# Side-chain changes in a nanobody against Darcynin

The target is Darcynin from Mesoterricola, possibly a single domain of it: MKYMVVMTMKFSSAWLAMPREQRNRFNETRLGPILGRYQERVRLRFFDAEAFRADVSDFVLFEFEDPKDYYFLMEELRDTELFTQDWITVKDLFLGIEGGYREFEKEMQHE

The starting nanobody, numbered sequentially along its chain: QVQLQESGGGLVQPGGSLRLSCAASGTTLSDKQVGWYRQAPGKERELVASIGILDATYYAESVEGRFTISRDNVKNTLYLQMNSLKPEDTAMYYCRDRNTDSWGQGTQVTVSS

The two are predicted to dock like this:
Amino acid sequence: MKYMVVMTMKFSSAWLAMPREQRNRFNETRLGPILGRYQERVRLRFFDAEAFRADVSDFVLFEFEDPKDYYFLMEELRDTELFTQDWITVKDLFLGIEGGYREFEKEMQHE
Amino acid sequence: QVQLQESGGGLVQPGGSLRLSCAASGTTLSDKQVGWYRQAPGKERELVASIGILDATYYAESVEGRFTISRDNVKNTLYLQMNSLKPEDTAMYYCRDRNTDSWGQGTQVTVSS
């Protein structure tokens, strides 16, 4: 069963004011190792949203089959400066199940 | 149609260098999870390096410090600079776009003494 989490967020002024070289170093030395460890278990897609909503700059889609993989990824991300220094603010976070109704119907047919 | 075309492989002596290229068409590589995988004979395909959202980079422990991944958004091309090559780096190297689950056809790297 496939799950999708949609996370909408806004990058803070502290992040945006940071020199690009410093942001690149964070992405390379902190964020990259975390995302790489999970890349086969959680697929991420990143979207620019600032042209469409004033209070959201970006959103991320997290696709996974095991909710534990998503949860562990978020635990590691939460320990980074993205969260501990409020470089991003999460606006909305919601979960969907792909084909959940279809799977339910299949189960009922075997009863 | 997404197409990924690897080049730059070859035969090289231990300690040598190669630069792999992956030209993409039908998709853009910017802001996506893209990377290099390798498969040695009789082994499973393994992730070597990737670059993803926010240009976050990842390297397998076996290549960290020797390999550098980069992408050129103007040329829509992913690169892997491989330095200090060792015989254990011998493998077929594949480019992958994680977002479309697309693979290239591979380029052979052979490091022999």

All structures and binding effects here are computed, not measured.

## 1. Positions 57 and 98

Asparagine replaces the binder's Thr57 (CDR2), and lysine its Arg98 (CDR3). Thr57 only grazes the target, while Arg98 hydrogen-bonds to the backbone at target Gln39 and Arg43.

The variant is predicted to bind far less tightly than the starting design, which remains our reference, the best design so far. No reliable pose emerges, and the two effects cannot be separated.

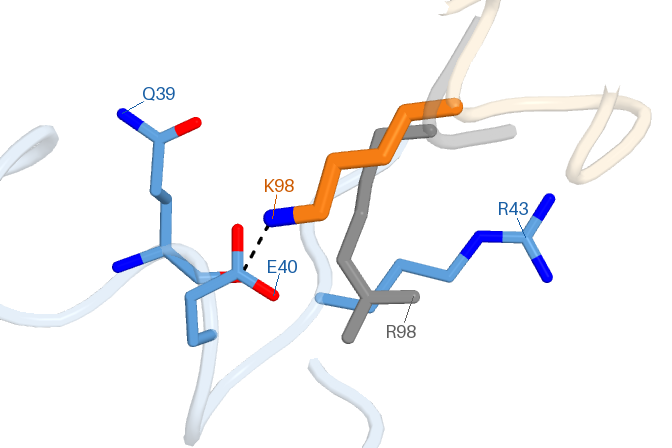
Lysine in place of Arg98 near target Gln39, Glu40 and Arg43, with the old side chain gray, the new one orange and target residues blue. Here and below, any dashes link polar atoms that lie close in one sampled model; a bond that most other predictions lack is treated as absent in the text.

## 2. Positions 53 and 55

In CDR2, threonine replaces Ile53 and glycine replaces Asp55. Ile53 rests against target Leu35, Leu44 and Phe46; Asp55 brushes target Asn27.

With these substitutions, predicted affinity falls sharply, and the binder's placement becomes uncertain. Threonine may be too polar for this hydrophobic patch, or glycine may loosen the loop.

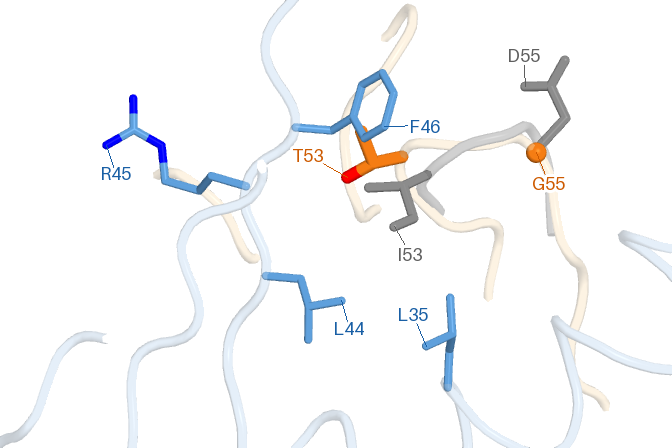
Thr53 and Gly55, laid onto the reference pose, with target Leu35, Leu44, Arg45 and Phe46.

## 3. Position 98

This variant has valine in place of Arg98, whose backbone hydrogen bonds come with a positive charge close to target Arg43.

Of the two designs, the better predicted binder is the variant, which becomes the reference. Val98 lies against target Gln39, binder Asp31 gains a backbone hydrogen bond to target Phe46, and binder Ile53 reaches target Arg45. Relief of charge repulsion in this particular arrangement may explain the gain.

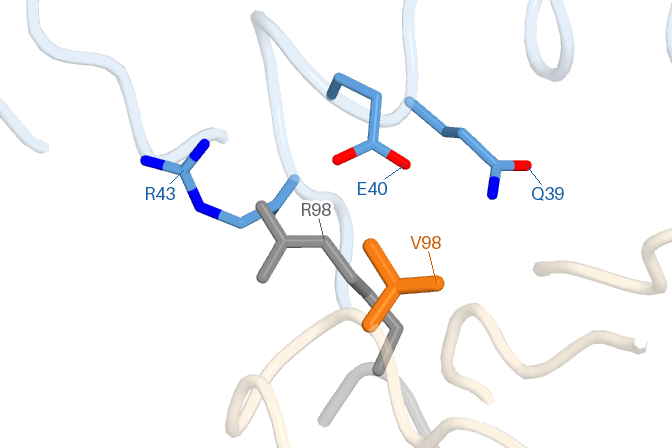
Valine in place of Arg98, near target Gln39, Glu40 and Arg43.

## 4. Position 54

Methionine replaces Leu54 in CDR2. The leucine contacts target Phe11, Leu31 and Phe46, and its backbone hydrogen-bonds to target Asn27.

Computed affinity is essentially maintained, so the reference stands. Met54 keeps those contacts and also packs against target Trp15 and Asn27. The site seems to accept either hydrophobic side chain.

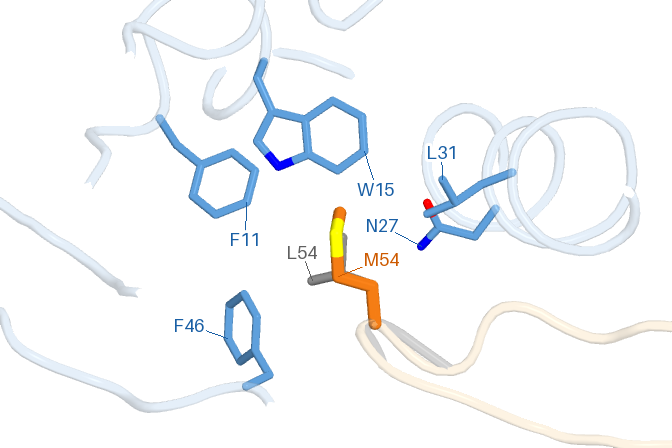
Methionine in place of Leu54, among target Phe11, Trp15, Asn27, Leu31 and Phe46.

## 5. Positions 52 and 58

In CDR2, leucine replaces Gly52, which has no lasting contact, and phenylalanine replaces Tyr58, which lies over target Pro33 and Gly36.

These substitutions are expected to leave binding about as tight, and neither is kept. Phe58 sits as tyrosine did, and Leu52 meets target Leu35 and Gln39. However, binder Asp31 loses target Phe46 and binder Gln33 loses target Gln39, perhaps cancelling the added packing.

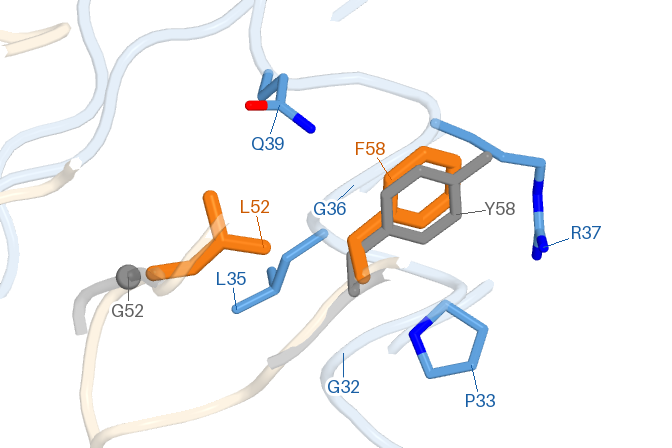
Leu52 and Phe58 beside target Pro33, Leu35, Gly36 and Gln39.

## 6. Positions 54 and 99

Methionine in place of Leu54 is now paired with glutamine in place of Asn99. That CDR3 asparagine hydrogen-bonds to the backbone of target Leu44 and touches target Arg45.

Predicted affinity falls, and the pair is dropped. Met54 behaves as before, while Gln99 keeps the Arg45 contact but loses the hydrogen bond. Since methionine alone was neutral, the longer amide is the likely cause.

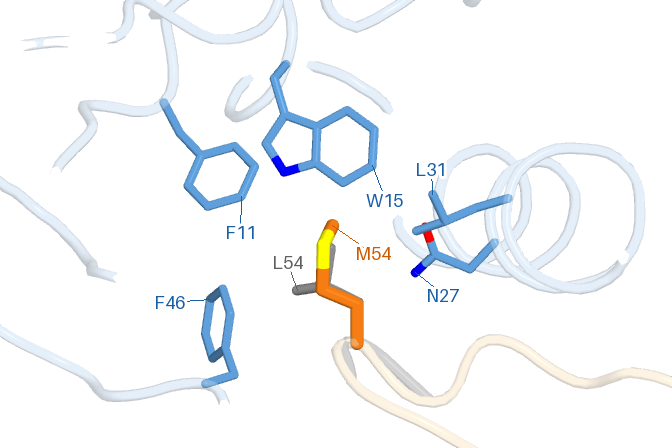
Methionine in place of Leu54, with target Phe11, Trp15, Leu31 and Phe46.

## 7. Positions 53, 54, 57 and 99

Valine replaces both Ile53 and Thr57, arginine replaces Leu54, and glycine replaces Asn99. Ile53 and Leu54 cover the hydrophobic patch around target Phe46, Thr57 is peripheral, and Asn99 bonds to the target backbone.

The better predicted binder is the reference, by far, and the variant finds no dependable pose. Burying a charge at 54 is one plausible cause among several.

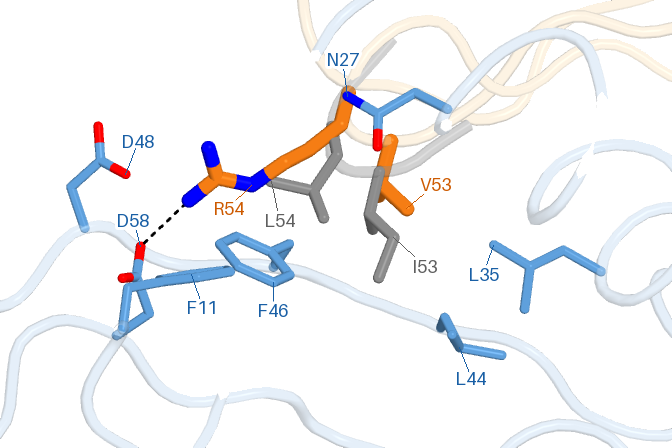
Arg54 and Val53 near target Phe11, Leu35, Leu44 and Phe46.

## 8. Position 58

Phenylalanine in place of Tyr58, the ring over target Pro33 and Gly36, is now tested alone.

Modelled affinity is about level with the reference, which stays. Phe58 makes the same contacts, suggesting that the hydroxyl is dispensable. Glycine has no side chain, so a flat ring can lie close to this target helix.

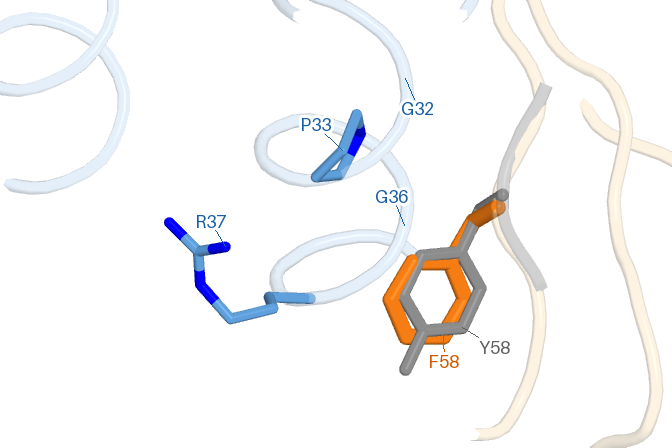
Phenylalanine in place of Tyr58, over target Gly32, Pro33, Gly36 and Arg37.

## 9. Positions 56, 59, 96 and 98

Tyrosine replaces Ala56, arginine Tyr59, histidine Arg96, and threonine Val98. Ala56 touches target Leu31, Tyr59 has no stable contact, Arg96 forms a salt bridge with target Glu40, and Val98 meets target Gln39.

The variant is predicted to bind much less tightly, and no convincing complex forms. Crowding at 56 or loss of the salt bridge could each be responsible.

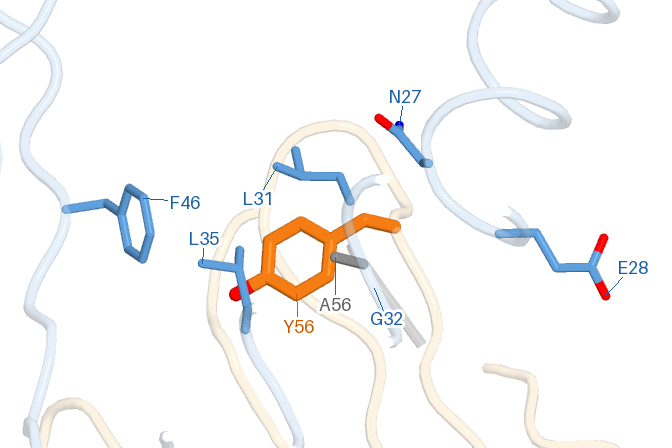
Tyrosine in place of Ala56, near target Asn27, Leu31, Gly32 and Leu35.

## 10. Positions 32 and 58

Aspartate replaces Lys32 in CDR1, which skims target Leu44 and Arg45. Phenylalanine again replaces Tyr58 over the target helix.

Predicted affinity holds, and the reference is unchanged. Phe58 keeps the ring contacts, but Asp32 finds no steady partner, despite its charge complementing Arg45. Binder Asp31 loses target Phe46 and binder Ile53 loses target Arg45, at no evident net cost.

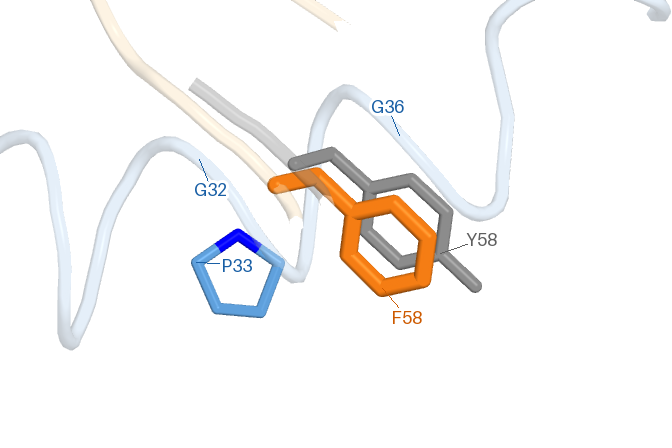
Phenylalanine in place of Tyr58, against target Gly32, Pro33 and Gly36.

## 11. Positions 52, 54, 57 and 58

Leucine replaces Gly52, methionine Leu54, isoleucine Thr57, and phenylalanine Tyr58. In this CDR2 stretch, Leu54 and Tyr58 sit firmly on the target, while Gly52 and Thr57 make little or no contact.

The better predicted binder is the variant, and all four substitutions enter the reference. Leu52, Met54 and Phe58 repeat their earlier contacts, and Ile57 packs against target Glu28. The Asp31 and Gln33 contacts lost in variant 5 go again. Ile57 is the only newcomer, but it is never tested alone, so the gain may come from the combined packing.

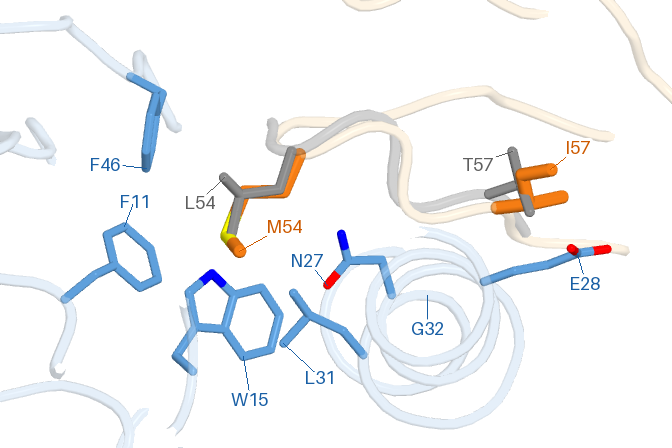
Met54 and Ile57 with target Phe11, Trp15, Glu28, Leu31 and Phe46.

## 12. Positions 52 and 98

Phenylalanine replaces Leu52, which contacts target Leu35 and Gln39. Isoleucine replaces Val98, now only just touching target Arg43.

Computed affinity decreases, so both are discarded. Ile98 stays marginal, while Phe52 adds target Gly36. Binder Ser50 loses its hydrogen bond to target Gln39, and binder Tyr37 switches its bond from target Glu40 to Gln39. The bulkier ring may disturb this polar network.

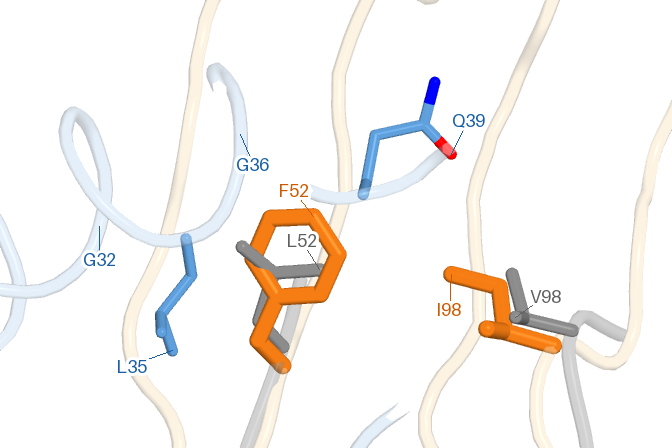
Phe52 and Ile98, with target Gly32, Leu35, Gly36 and Gln39.

## 13. Positions 56 and 58

Phenylalanine replaces Ala56, next to target Leu31, and isoleucine replaces Phe58, over target Pro33 and Gly36.

This pair is expected to leave binding far weaker, with no trustworthy pose. A ring may not fit at 56, and a branched side chain may cover the helix poorly at 58.

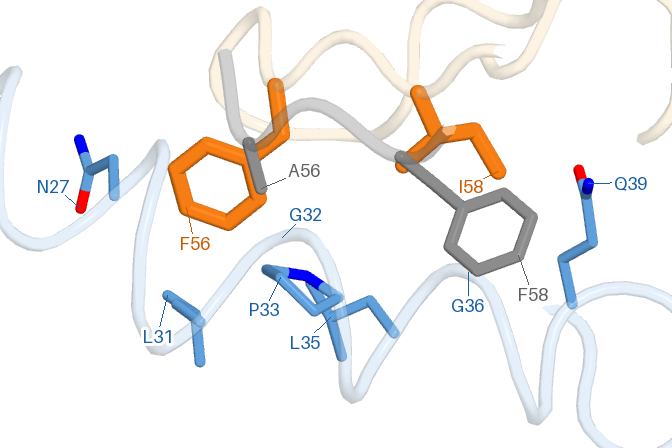
Phe56 and Ile58 along target Leu31, Gly32, Pro33 and Gly36.

## 14. Positions 58 and 96

Arginine replaces Phe58, the ring on target Pro33 and Gly36. Methionine replaces Arg96, the salt-bridge partner of target Glu40.

Predicted affinity drops steeply, and the binder cannot be placed with confidence. Methionine cannot pair with a carboxylate, and arginine brings charge to a nonpolar contact; either could account for it.

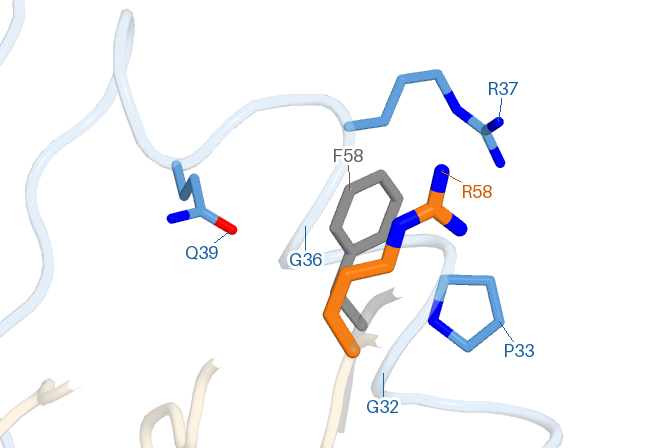
Arginine in place of Phe58, near target Pro33, Gly36, Arg37 and Gln39.

## 15. Positions 53, 54, 57 and 99

Methionine replaces Ile53, glycine Met54, tyrosine Ile57, and tryptophan Asn99. Ile53 and Met54 fill the patch around target Phe46, Ile57 meets target Glu28, and Asn99 grazes target Arg43 and Arg45.

The reference is by far the better predicted binder, and the variant's pose is unresolved. Glycine would leave the site at 54 empty, though the other substitutions may contribute.

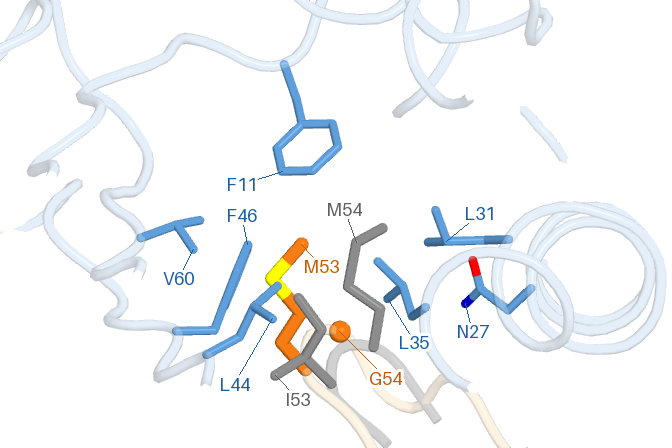
Met53 and Gly54 by target Phe11, Leu31, Leu35, Leu44 and Phe46.

## 16. Position 30

Asparagine replaces Ser30, a CDR1 residue with no persistent target contact.

Modelled affinity is about the same, and serine stays. Asn30 makes no lasting contact either, which likely explains the indifference.

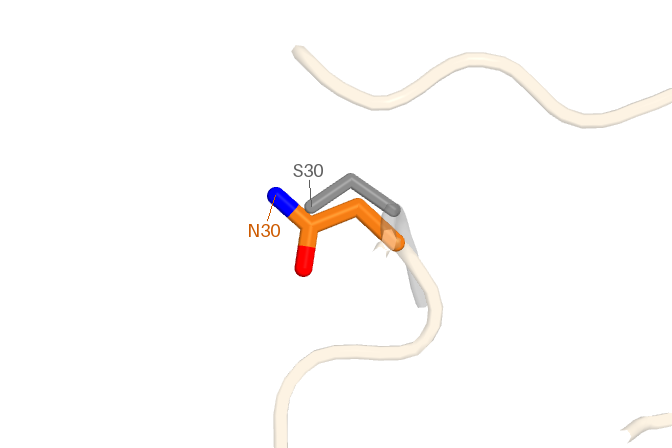
Asparagine in place of Ser30, with no target residue close enough to draw.

## 17. Positions 32 and 98

Aspartate replaces Lys32, now without a steady contact, and arginine replaces Val98, at the fringe of target Arg43.

The variant is predicted to bind more tightly, and it becomes the reference. Asp32 forms a salt bridge with target Arg45 and a hydrogen bond to the backbone of target Phe46. Arg98 bonds to the backbone of target Gln39, packs against Arg43 and, unlike in the starting design, pairs with Glu40. Binder Gln33 and Asn99 also gain hydrogen bonds, while Gln33 lets go of target Leu44 and binder Phe58 of target Pro33.

Earlier, Asp32 brought no gain and removing Arg98 helped. Their value appears to depend on surroundings that let the charges find partners, and neither can be credited alone.

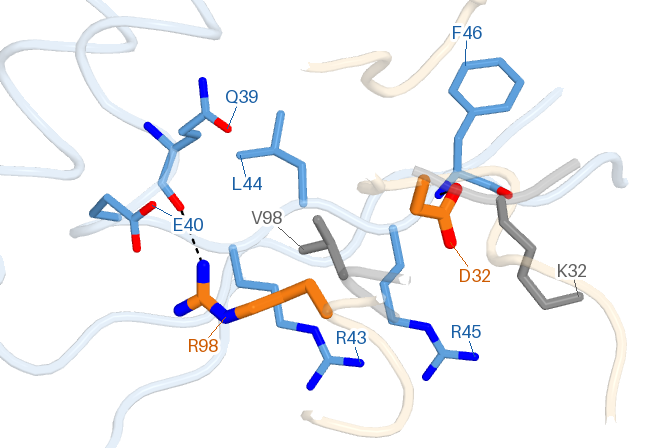
Arg98 and Asp32 with target Gln39, Glu40, Arg43, Arg45 and Phe46.

## 18. Positions 33 and 99

Glycine replaces Gln33 in CDR1, which hydrogen-bonds to the backbone of target Gln39. Lysine replaces Asn99, which hydrogen-bonds to target Arg43.

Predicted affinity falls, and the reference is retained. Gly33 has no steady contact and Lys99 scarcely reaches Arg43. The lost hydrogen bonds are a likely cause, perhaps with some repulsion between lysine and arginine.

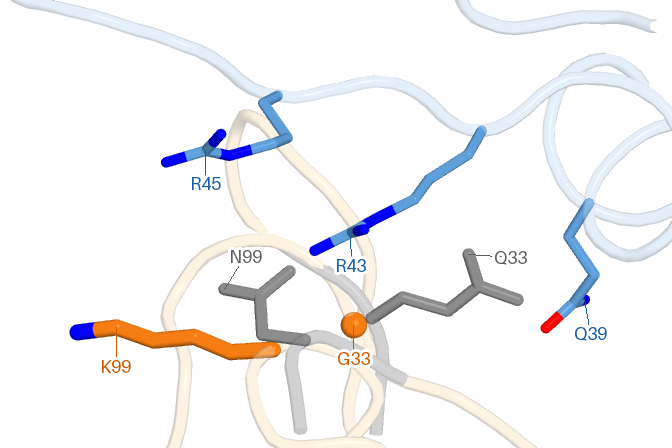
Lys99 and Gly33 near target Gln39, Arg43 and Arg45.

## 19. Positions 56 and 58

Methionine replaces Ala56, against target Leu31, and threonine replaces Phe58, against target Gly36.

The better predicted binder is the reference, by a wide margin. Met56 adds contacts with target Asn27, Gly32 and Leu35, and Thr58 hydrogen-bonds to target Gln39. Yet binder Met54 loses target Phe11, Trp15 and its backbone bond to Asn27. The new contacts seem to come at the cost of seating the loop properly.

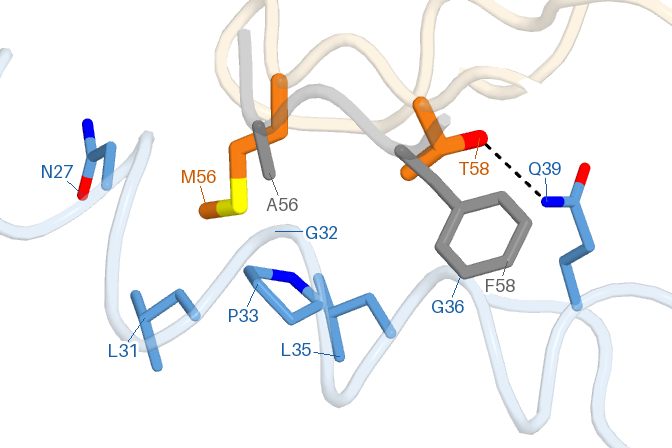
Met56 and Thr58 along target Asn27, Leu31, Gly32, Leu35, Gly36 and Gln39.

## What the predictions favor

The best design is variant 17, with a confidently modelled interface and far better predicted binding than the start. It carries Asp32, Leu52, Met54, Ile57 and Phe58, with the original Arg98 restored.

Its sequence: QVQLQESGGGLVQPGGSLRLSCAASGTTLSDDQVGWYRQAPGKERELVASILIMDAIFYAESVEGRFTISRDNVKNTLYLQMNSLKPEDTAMYYCRDRNTDSWGQGTQVTVSS

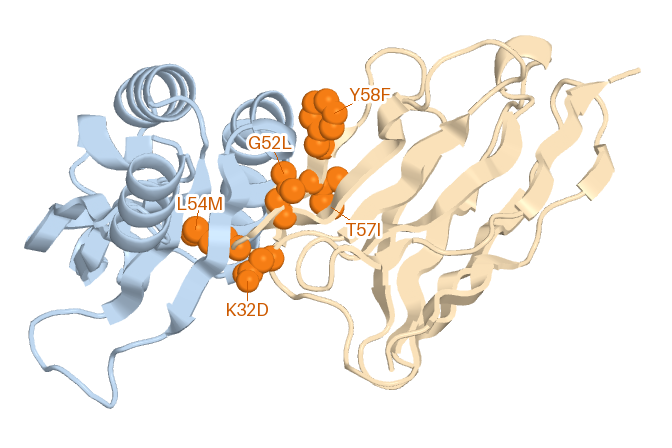
The final complex, with the target pale blue, the binder pale orange and side chains that differ from the start as orange spheres.

The predictions favor a hydrophobic CDR2: isoleucine at 53 and leucine or methionine at 54, covering target Phe11, Leu31, Leu35, Leu44 and Phe46. Around these they favor a small residue at 56, an aromatic ring at 58 over target Gly36, and, in combination, leucine at 52 and isoleucine at 57.

The polar side calls for matched partners. Binder Arg96 and Arg98 pair with target Glu40, and binder Asp32 with target Arg45. Binder Gln33, Tyr37, Ser50 and Asn99 supply hydrogen bonds to target Gln39, Glu40 and Arg43.

The changes to avoid are bulk at 56, a ring at 52, loss of the ring at 58, polar or tiny residues at 53 and 54, replacement of Arg96 or Asn99, and unpaired positive charge near target Arg43. Most of these warnings come from variants with several substitutions, so each is an inference.